A helical minibinder against dihydroneopterin aldolase

This site on dihydroneopterin aldolase from Bradyrhizobium canariense mixes leucine and histidine in its loops with acidic and basic side chains on nearby helices. A binder has to cover the greasy parts without stranding the polar groups away from water. The structures and outcomes described here are all computed, and none is measured.

Target sequence: MVCLKPDSSRLVIFVRELDLPAHVGLYDHEHGHTQPLIFDVEVTLNGAGDEGISSTVDYDKIVRIVQDVLAKGHHLLLETIAKRVCAELFEDHRVKQINVRITKPSALKLARSAGIVWSESR

Starting binder, 63 residues: NEQRRRRNRMIRRAFWKMMDYLEDKVFKAYKKGDKKKKKKYIKMFLEAFKMYREFVKEEKKQQ

This is the structural model for those sequences.
């Protein structure tokens, strides 16, 4: 017996290795100038795979949102940046899940990089 | 319990509003060169973030 289910396509839209200058950090020497942050952003859309989905959330919108968040001021934590990016992306009601990786390329002497992964769903 | 979920969302939003306020205060203190206020607001911000993380952990225990 073959069970056929109605399919709801899932679309994941992503931007990888987005390299942007950011005002971020807790220390005095981090205030007053930027440092590079690397973003990997993945956005999952709910049930919108069949019609015009690519025309309503695109790669440029993701980049623009990250840029706008970074431009708002000095952020104390990577987590703060990630949460604000998620808040802006969730303005599109079709967005179901967001994964944001933020990497500080030279955060530690003994590691090539360090960072966070922030995941949010609704 | 729907009322509990709504209350938890409000609490999470309140934490993030407080953290936004404190970040703004840190930046303003930095611009004025007021290192004592800057250090104070950073400490408050980190405490608020710690409380938020503890709250999220408690939410997960209720599931």
């Amino acid at each position: 017996m073959v069970c056929l289910k109605p399919d709801s396509s899932r679309l994941v839209i992503f931007v990888r290795e987005l390299d942007l200058p950011a005002h971020v950090g807790l220390y005095d020497h981090e205030h007053g100038h930027t440092q590079p942050l690397i973003f990997d952003v993945e956005v999952t859309l709910n049930g919108a795979g069949d019609e015009g989905i690519s025309s309503t959330v695109d790669y440029d919108k993701i980049v623009r949102i990250v840029q706008d968040v970074l431009a708002k001021g000095h952020h104390l934590l990577l987590e703060t940046i990630a949460k604000r990016v998620c808040a802006e992306l969730f303005e599109d009601h079709r967005v179901k899940q967001i994964n944001v990786r933020i990497t500080k390329p030279s955060a530690l002497k003994l590691a090539r990089s360090a960072g966070i992964v922030w995941s949010e769903s609704r | 319990n729907e009322q509990r979920r709504r209350r938890n969302r409000m609490i999470r939003r309140a934490f993030w509003k407080m953290m936004d306020y404190l970040e703004d205060k840190v930046f303003k203190a930095y611009k004025k060169g007021d290192k004592k206020k800057k250090k104070k607001y950073i400490k408050m911000f980190l405490e608020a973030f710690k409380m938020y993380r503890e709250f999220v952990k408690e939410e997960k225990k209720q599931q």

On the binder's first helix, Trp16 lies against target Thr80 and Lys83, Asp20 and Glu23 pair with target Arg84, Glu23 and Val26 meet target Leu76, and Tyr30 touches target His31. On its second helix, Lys38 pairs with target Asp28, while Phe45, Leu46 and Phe49 gather around target Leu77. Each step alters the template, meaning the best design so far, and is compared with it.

In step 1, the variant with aspartate 24 to lysine and valine 56 to glutamate is predicted to bind more tightly than the template. Position 24 makes no lasting contact either way. Glu56, unlike valine, forms a salt bridge with target Lys83, a plausible source of the gain despite the like charge of target Glu120 nearby. Binder Tyr52 also settles against that lysine. Both replacements are kept.

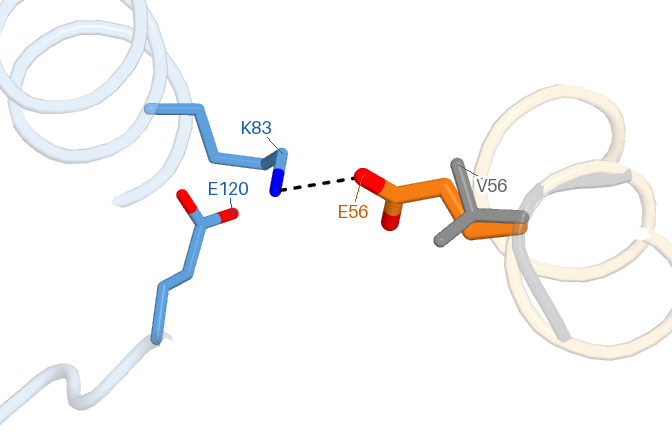
Valine 56 to glutamate near target Lys83 and Glu120, with the old binder laid onto the new pose, the old side chain gray, the new orange and target residues blue. Each close-up shows one of several predicted models, with close polar atoms joined by dashes; the discussion ignores those that don't recur across predictions.

Once step 2 introduces methionine 19 to leucine and glutamate 23 to aspartate, predicted binding becomes far weaker, with no reliable placement of the binder. Met19 only grazes target Arg84, whereas Glu23 pairs with it and hydrogen-bonds to the backbone of target Leu76. The shorter aspartate may not reach.

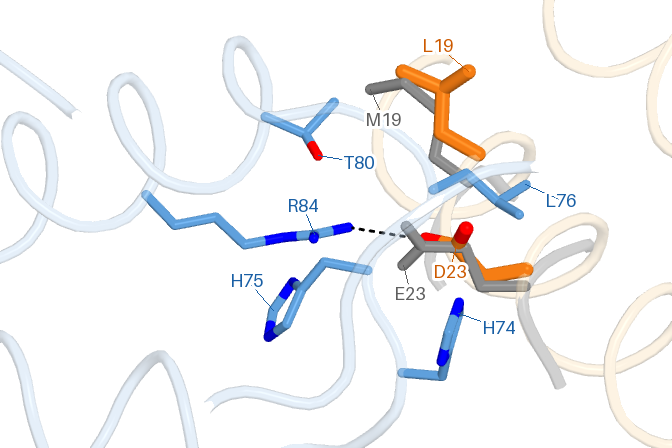
Glutamate 23 to aspartate and methionine 19 to leucine, with target Leu76 and Arg84.

Step 3, phenylalanine 45 to asparagine with glutamate 56 to phenylalanine, greatly impairs modelled binding and leaves the pose uncertain. One replacement puts a small polar group where a ring covers target Leu76 and Leu77, and the other removes the partner of target Lys83. Either could be responsible.

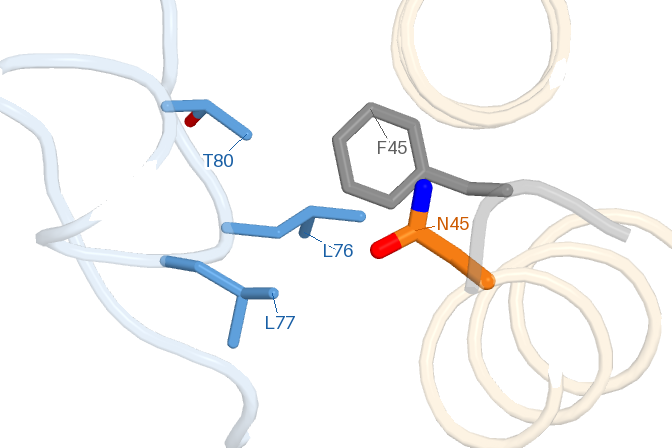
Phenylalanine 45 to asparagine beside target Leu76, Leu77 and Thr80.

In step 4, aspartate 20 to glutamate, glutamate 23 to methionine and lysine 38 to aspartate together sharply reduce predicted affinity. No convincing complex forms. The replacements alter both acids paired with target Arg84 and set a negative charge opposite target Asp28, so the blame cannot be apportioned.

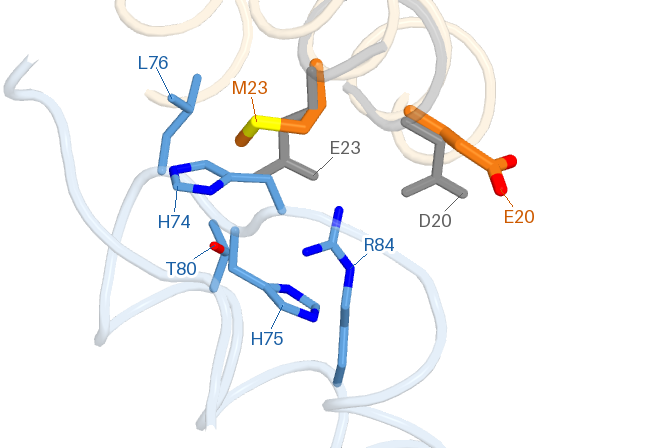
Glutamate 23 to methionine and aspartate 20 to glutamate, laid onto the earlier pose near target Leu76 and Arg84.

The step 5 variant, arginine 9 to histidine with tyrosine 30 to tryptophan, is expected to bind more tightly. Position 9 stays out of steady contact. Trp30 gives up tyrosine's hydrogen bond to the backbone of target His31 but covers target Asp28 as well as His31 and Gly32, suggesting that the broader ring repays the loss. Both replacements enter the template.

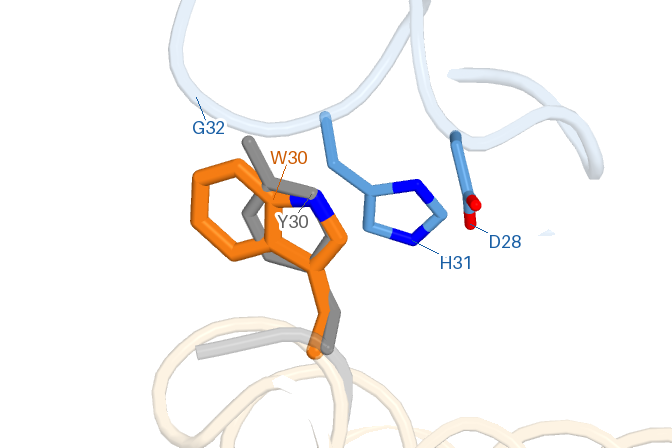
Tyrosine 30 to tryptophan beside target Asp28, His31 and Gly32.

With phenylalanine 27 to tyrosine, leucine 46 to threonine and phenylalanine 49 to leucine in step 6, predicted binding is about unchanged, and the template stays. Position 27 remains marginal, while positions 46 and 49 let go of target Leu77. A new salt bridge between binder Arg53 and target Glu79 may compensate.

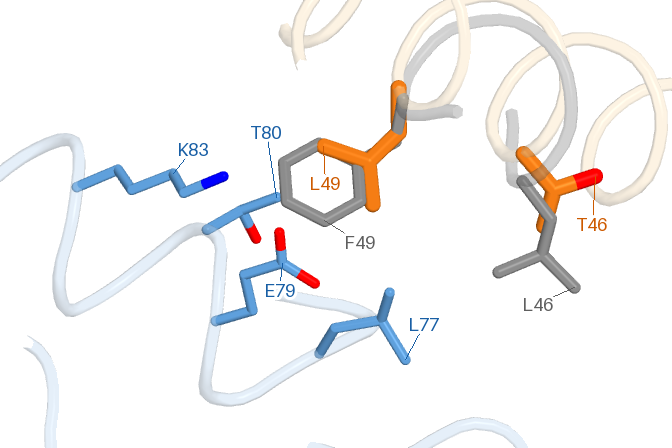
Phenylalanine 49 to leucine and leucine 46 to threonine, with target Leu77, Glu79, Thr80 and Lys83.

Step 7, glutamate 23 to leucine with phenylalanine 49 to aspartate, severely impairs computed binding and yields no dependable pose. Leucine cannot make glutamate's side-chain hydrogen bond, and aspartate trades a broad hydrophobic face for a charge that target Glu79 probably repels.

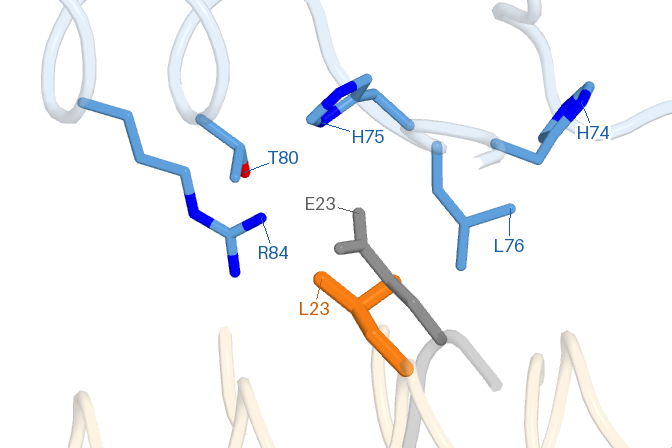
Glutamate 23 to leucine near target His75, Leu76 and Arg84.

In step 8, valine 26 to isoleucine with leucine 46 to alanine is a strongly affinity-reducing change in the prediction. Ile26 still meets target Leu76, but Ala46 loses target Leu77 and binder Phe45 loses target Thr80. Position 46 also loses its contact in step 6 without net cost, so isoleucine's extra bulk may matter, though the contacts do not explain so large a drop.

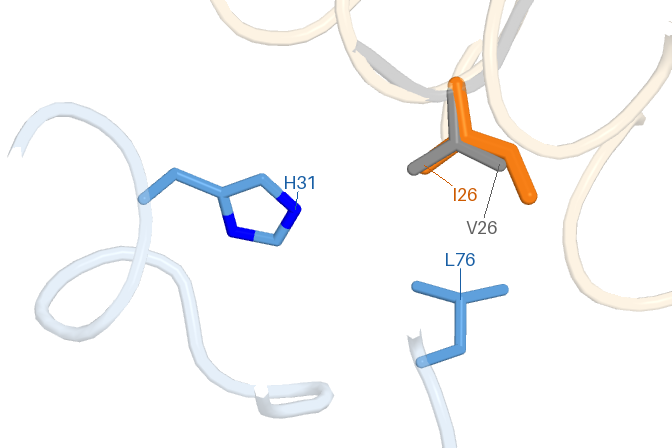
Valine 26 to isoleucine beside target His31 and Leu76.

The step 9 variant, lysine 35 to arginine with tyrosine 52 to glutamate, is predicted to bind about as well as the template and is not kept. Either base at position 35 only brushes target Asp28. Position 52 exchanges packing against target Lys83 for a salt bridge to it, apparently an even trade.

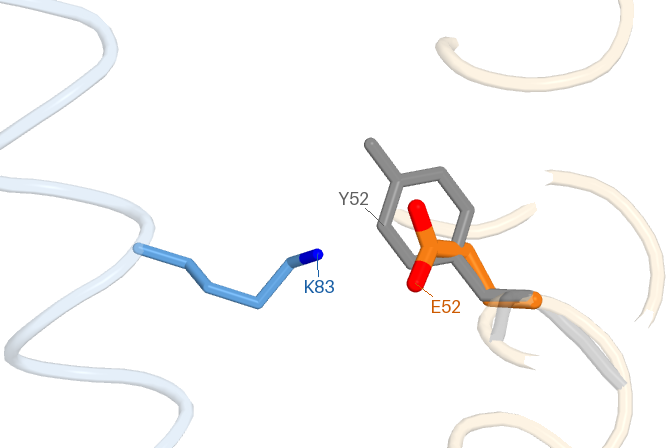
Tyrosine 52 to glutamate beside target Lys83.

Once step 10 introduces glutamate 23 to histidine and glutamate 56 to tyrosine, modelled binding becomes much weaker and the binder has no settled position. Rings displace the acids paired with target Arg84 and Lys83, probably leaving that basic patch poorly matched.

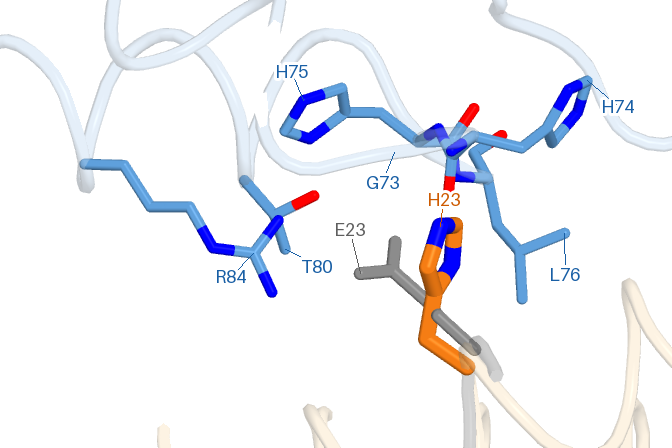
Glutamate 23 to histidine, laid onto the earlier pose near target His75, Leu76 and Arg84.

Step 11, phenylalanine 49 to leucine with tyrosine 52 to lysine, greatly impairs predicted binding and gives no trustworthy complex. Leu49 is tolerated in step 6, albeit in different company, so suspicion falls on Lys52, which would bring a positive charge up to target Lys83.

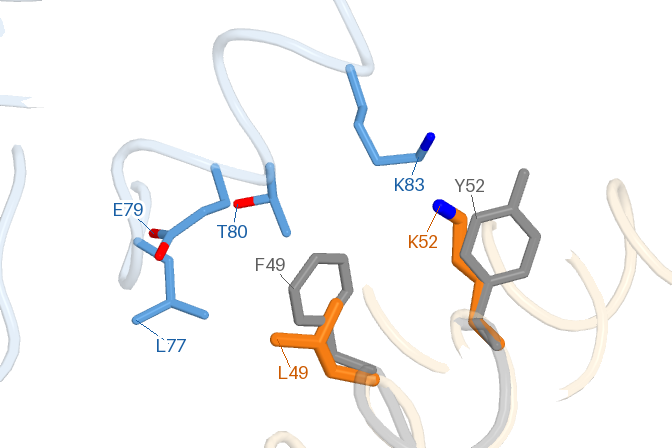
Phenylalanine 49 to leucine and tyrosine 52 to lysine, laid onto the earlier pose near target Leu77 and Lys83.

In step 12, glutamate 23 to aspartate with glutamate 56 to aspartate sharply reduces computed affinity, leaving the pose unresolved. Both charges survive, which points to reach, whether toward target Leu76 and Arg84 or toward target Lys83. The similar result in step 2 makes Asp23 the likelier cause.

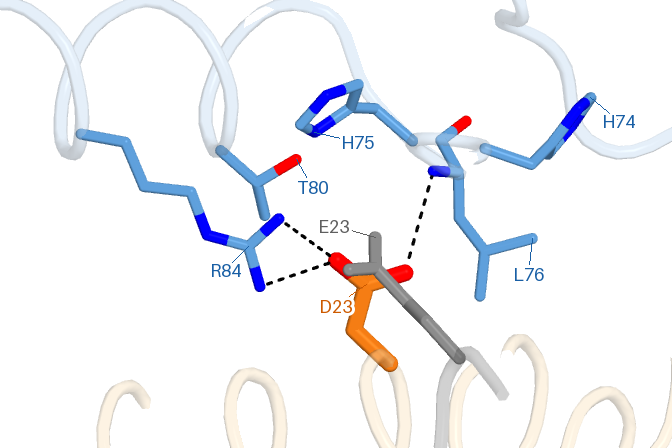
Glutamate 23 to aspartate near target His75, Leu76 and Arg84.

The step 13 variant, with lysine 17 to aspartate, glutamate 23 to glutamine and phenylalanine 27 to methionine, is expected to bind more tightly. Position 17 has no stable contact before or after. Gln23 gives up the salt bridge to target Arg84 but hydrogen-bonds to the backbones of target His74 and Leu76, suggesting that length and hydrogen bonding matter more here than charge. Flexible Met27 rests against target His31 and His74, which phenylalanine only skims. All three are kept, with none tested alone.

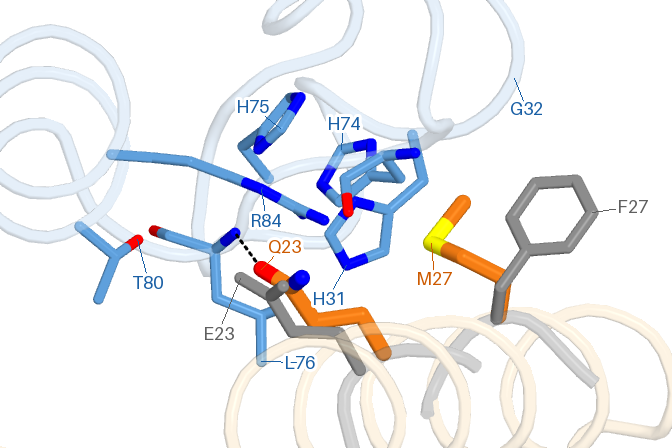
Glutamate 23 to glutamine and phenylalanine 27 to methionine, with target His31, His74 and Leu76.

Once step 14 introduces tyrosine 52 to phenylalanine and glutamate 56 to aspartate, predicted binding becomes tighter, and both join the template. Phe52 still lies against target Lys83. Asp56 keeps the salt bridge to that lysine but is no longer close to target Glu120, which may ease repulsion. Its acceptance here further implicates Asp23 in step 12.

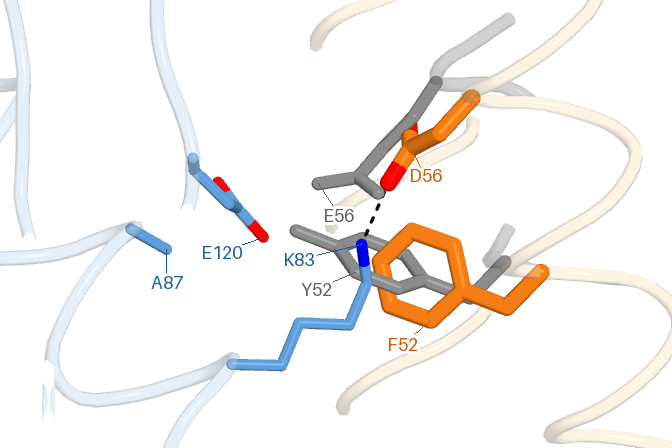
Glutamate 56 to aspartate and tyrosine 52 to phenylalanine, with target Lys83, Ala87 and Glu120.

Step 15, tryptophan 30 to tyrosine with arginine 53 to lysine, impairs modelled binding. Tyr30 regains the backbone hydrogen bond to target His31 but uncovers target Asp28 and Gly32, and Lys53 scarcely reaches target Trp118, on which arginine rests. This agrees with step 5, though either replacement could contribute.

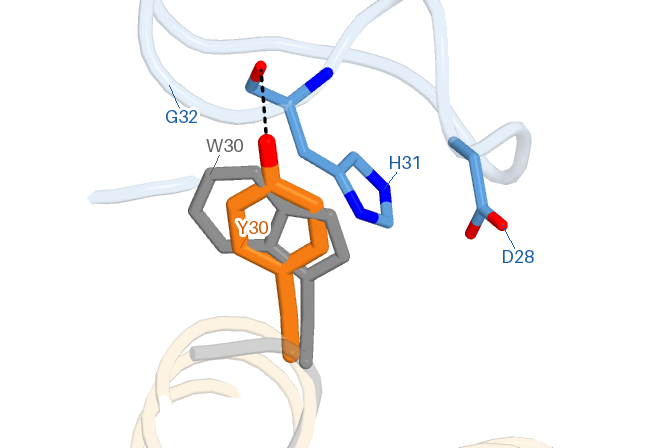
Tryptophan 30 to tyrosine beside target Asp28, His31 and Gly32.

In step 16, tryptophan 16 to tyrosine, methionine 27 to tyrosine and phenylalanine 45 to leucine together greatly reduce predicted affinity, with no credible pose. Smaller side chains at positions 16 and 45 probably cover less of target Lys83, Arg84, Leu76 and Leu77, while a rigid ring at 27 may fit the target histidines poorly.

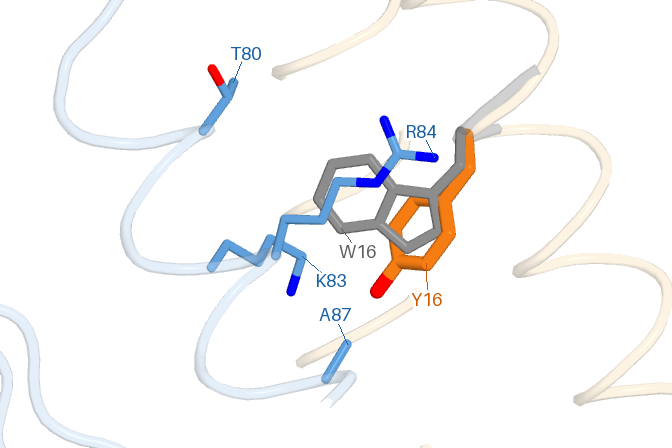
Tryptophan 16 to tyrosine, laid onto the earlier pose near target Lys83 and Arg84.

The best design is the template from step 14, which also carries the replacements of steps 1, 5 and 13. It is predicted to bind far better than the starting binder, with a confidently modelled interface.

Final sequence: NEQRRRRNHMIRRAFWDMMDYLQKKVMKAWKKGDKKKKKKYIKMFLEAFKMFREFDKEEKKQQ

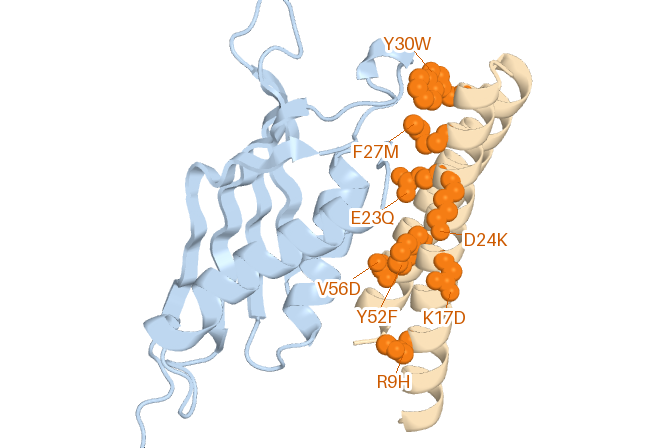
The final complex, with the target pale blue, the binder pale orange and side chains that differ from the start as orange spheres.

The predictions favor a hydrophobic center, with binder Val26, Phe45, Leu46 and Phe49 over target Leu76 and Leu77. Beside it, position 23 does best with glutamine or glutamate, long and polar enough to hydrogen-bond to the target backbone. Around target His31, they favor broad Trp30 and flexible Met27, with Lys35 and Lys38 facing target Asp28. Target Lys83 and Arg84 are best met by the binder's aromatic Trp16 and Phe52 and acidic Asp20 and Asp56, with binder Arg53 on target Trp118.

Because the replacements come in groups, the cautions are inferences. Avoid aspartate, histidine or a hydrophobic residue at binder position 23, small polar residues at 45 and 49, isoleucine at 26 combined with alanine at 46, and like charges opposite target Asp28 or Lys83.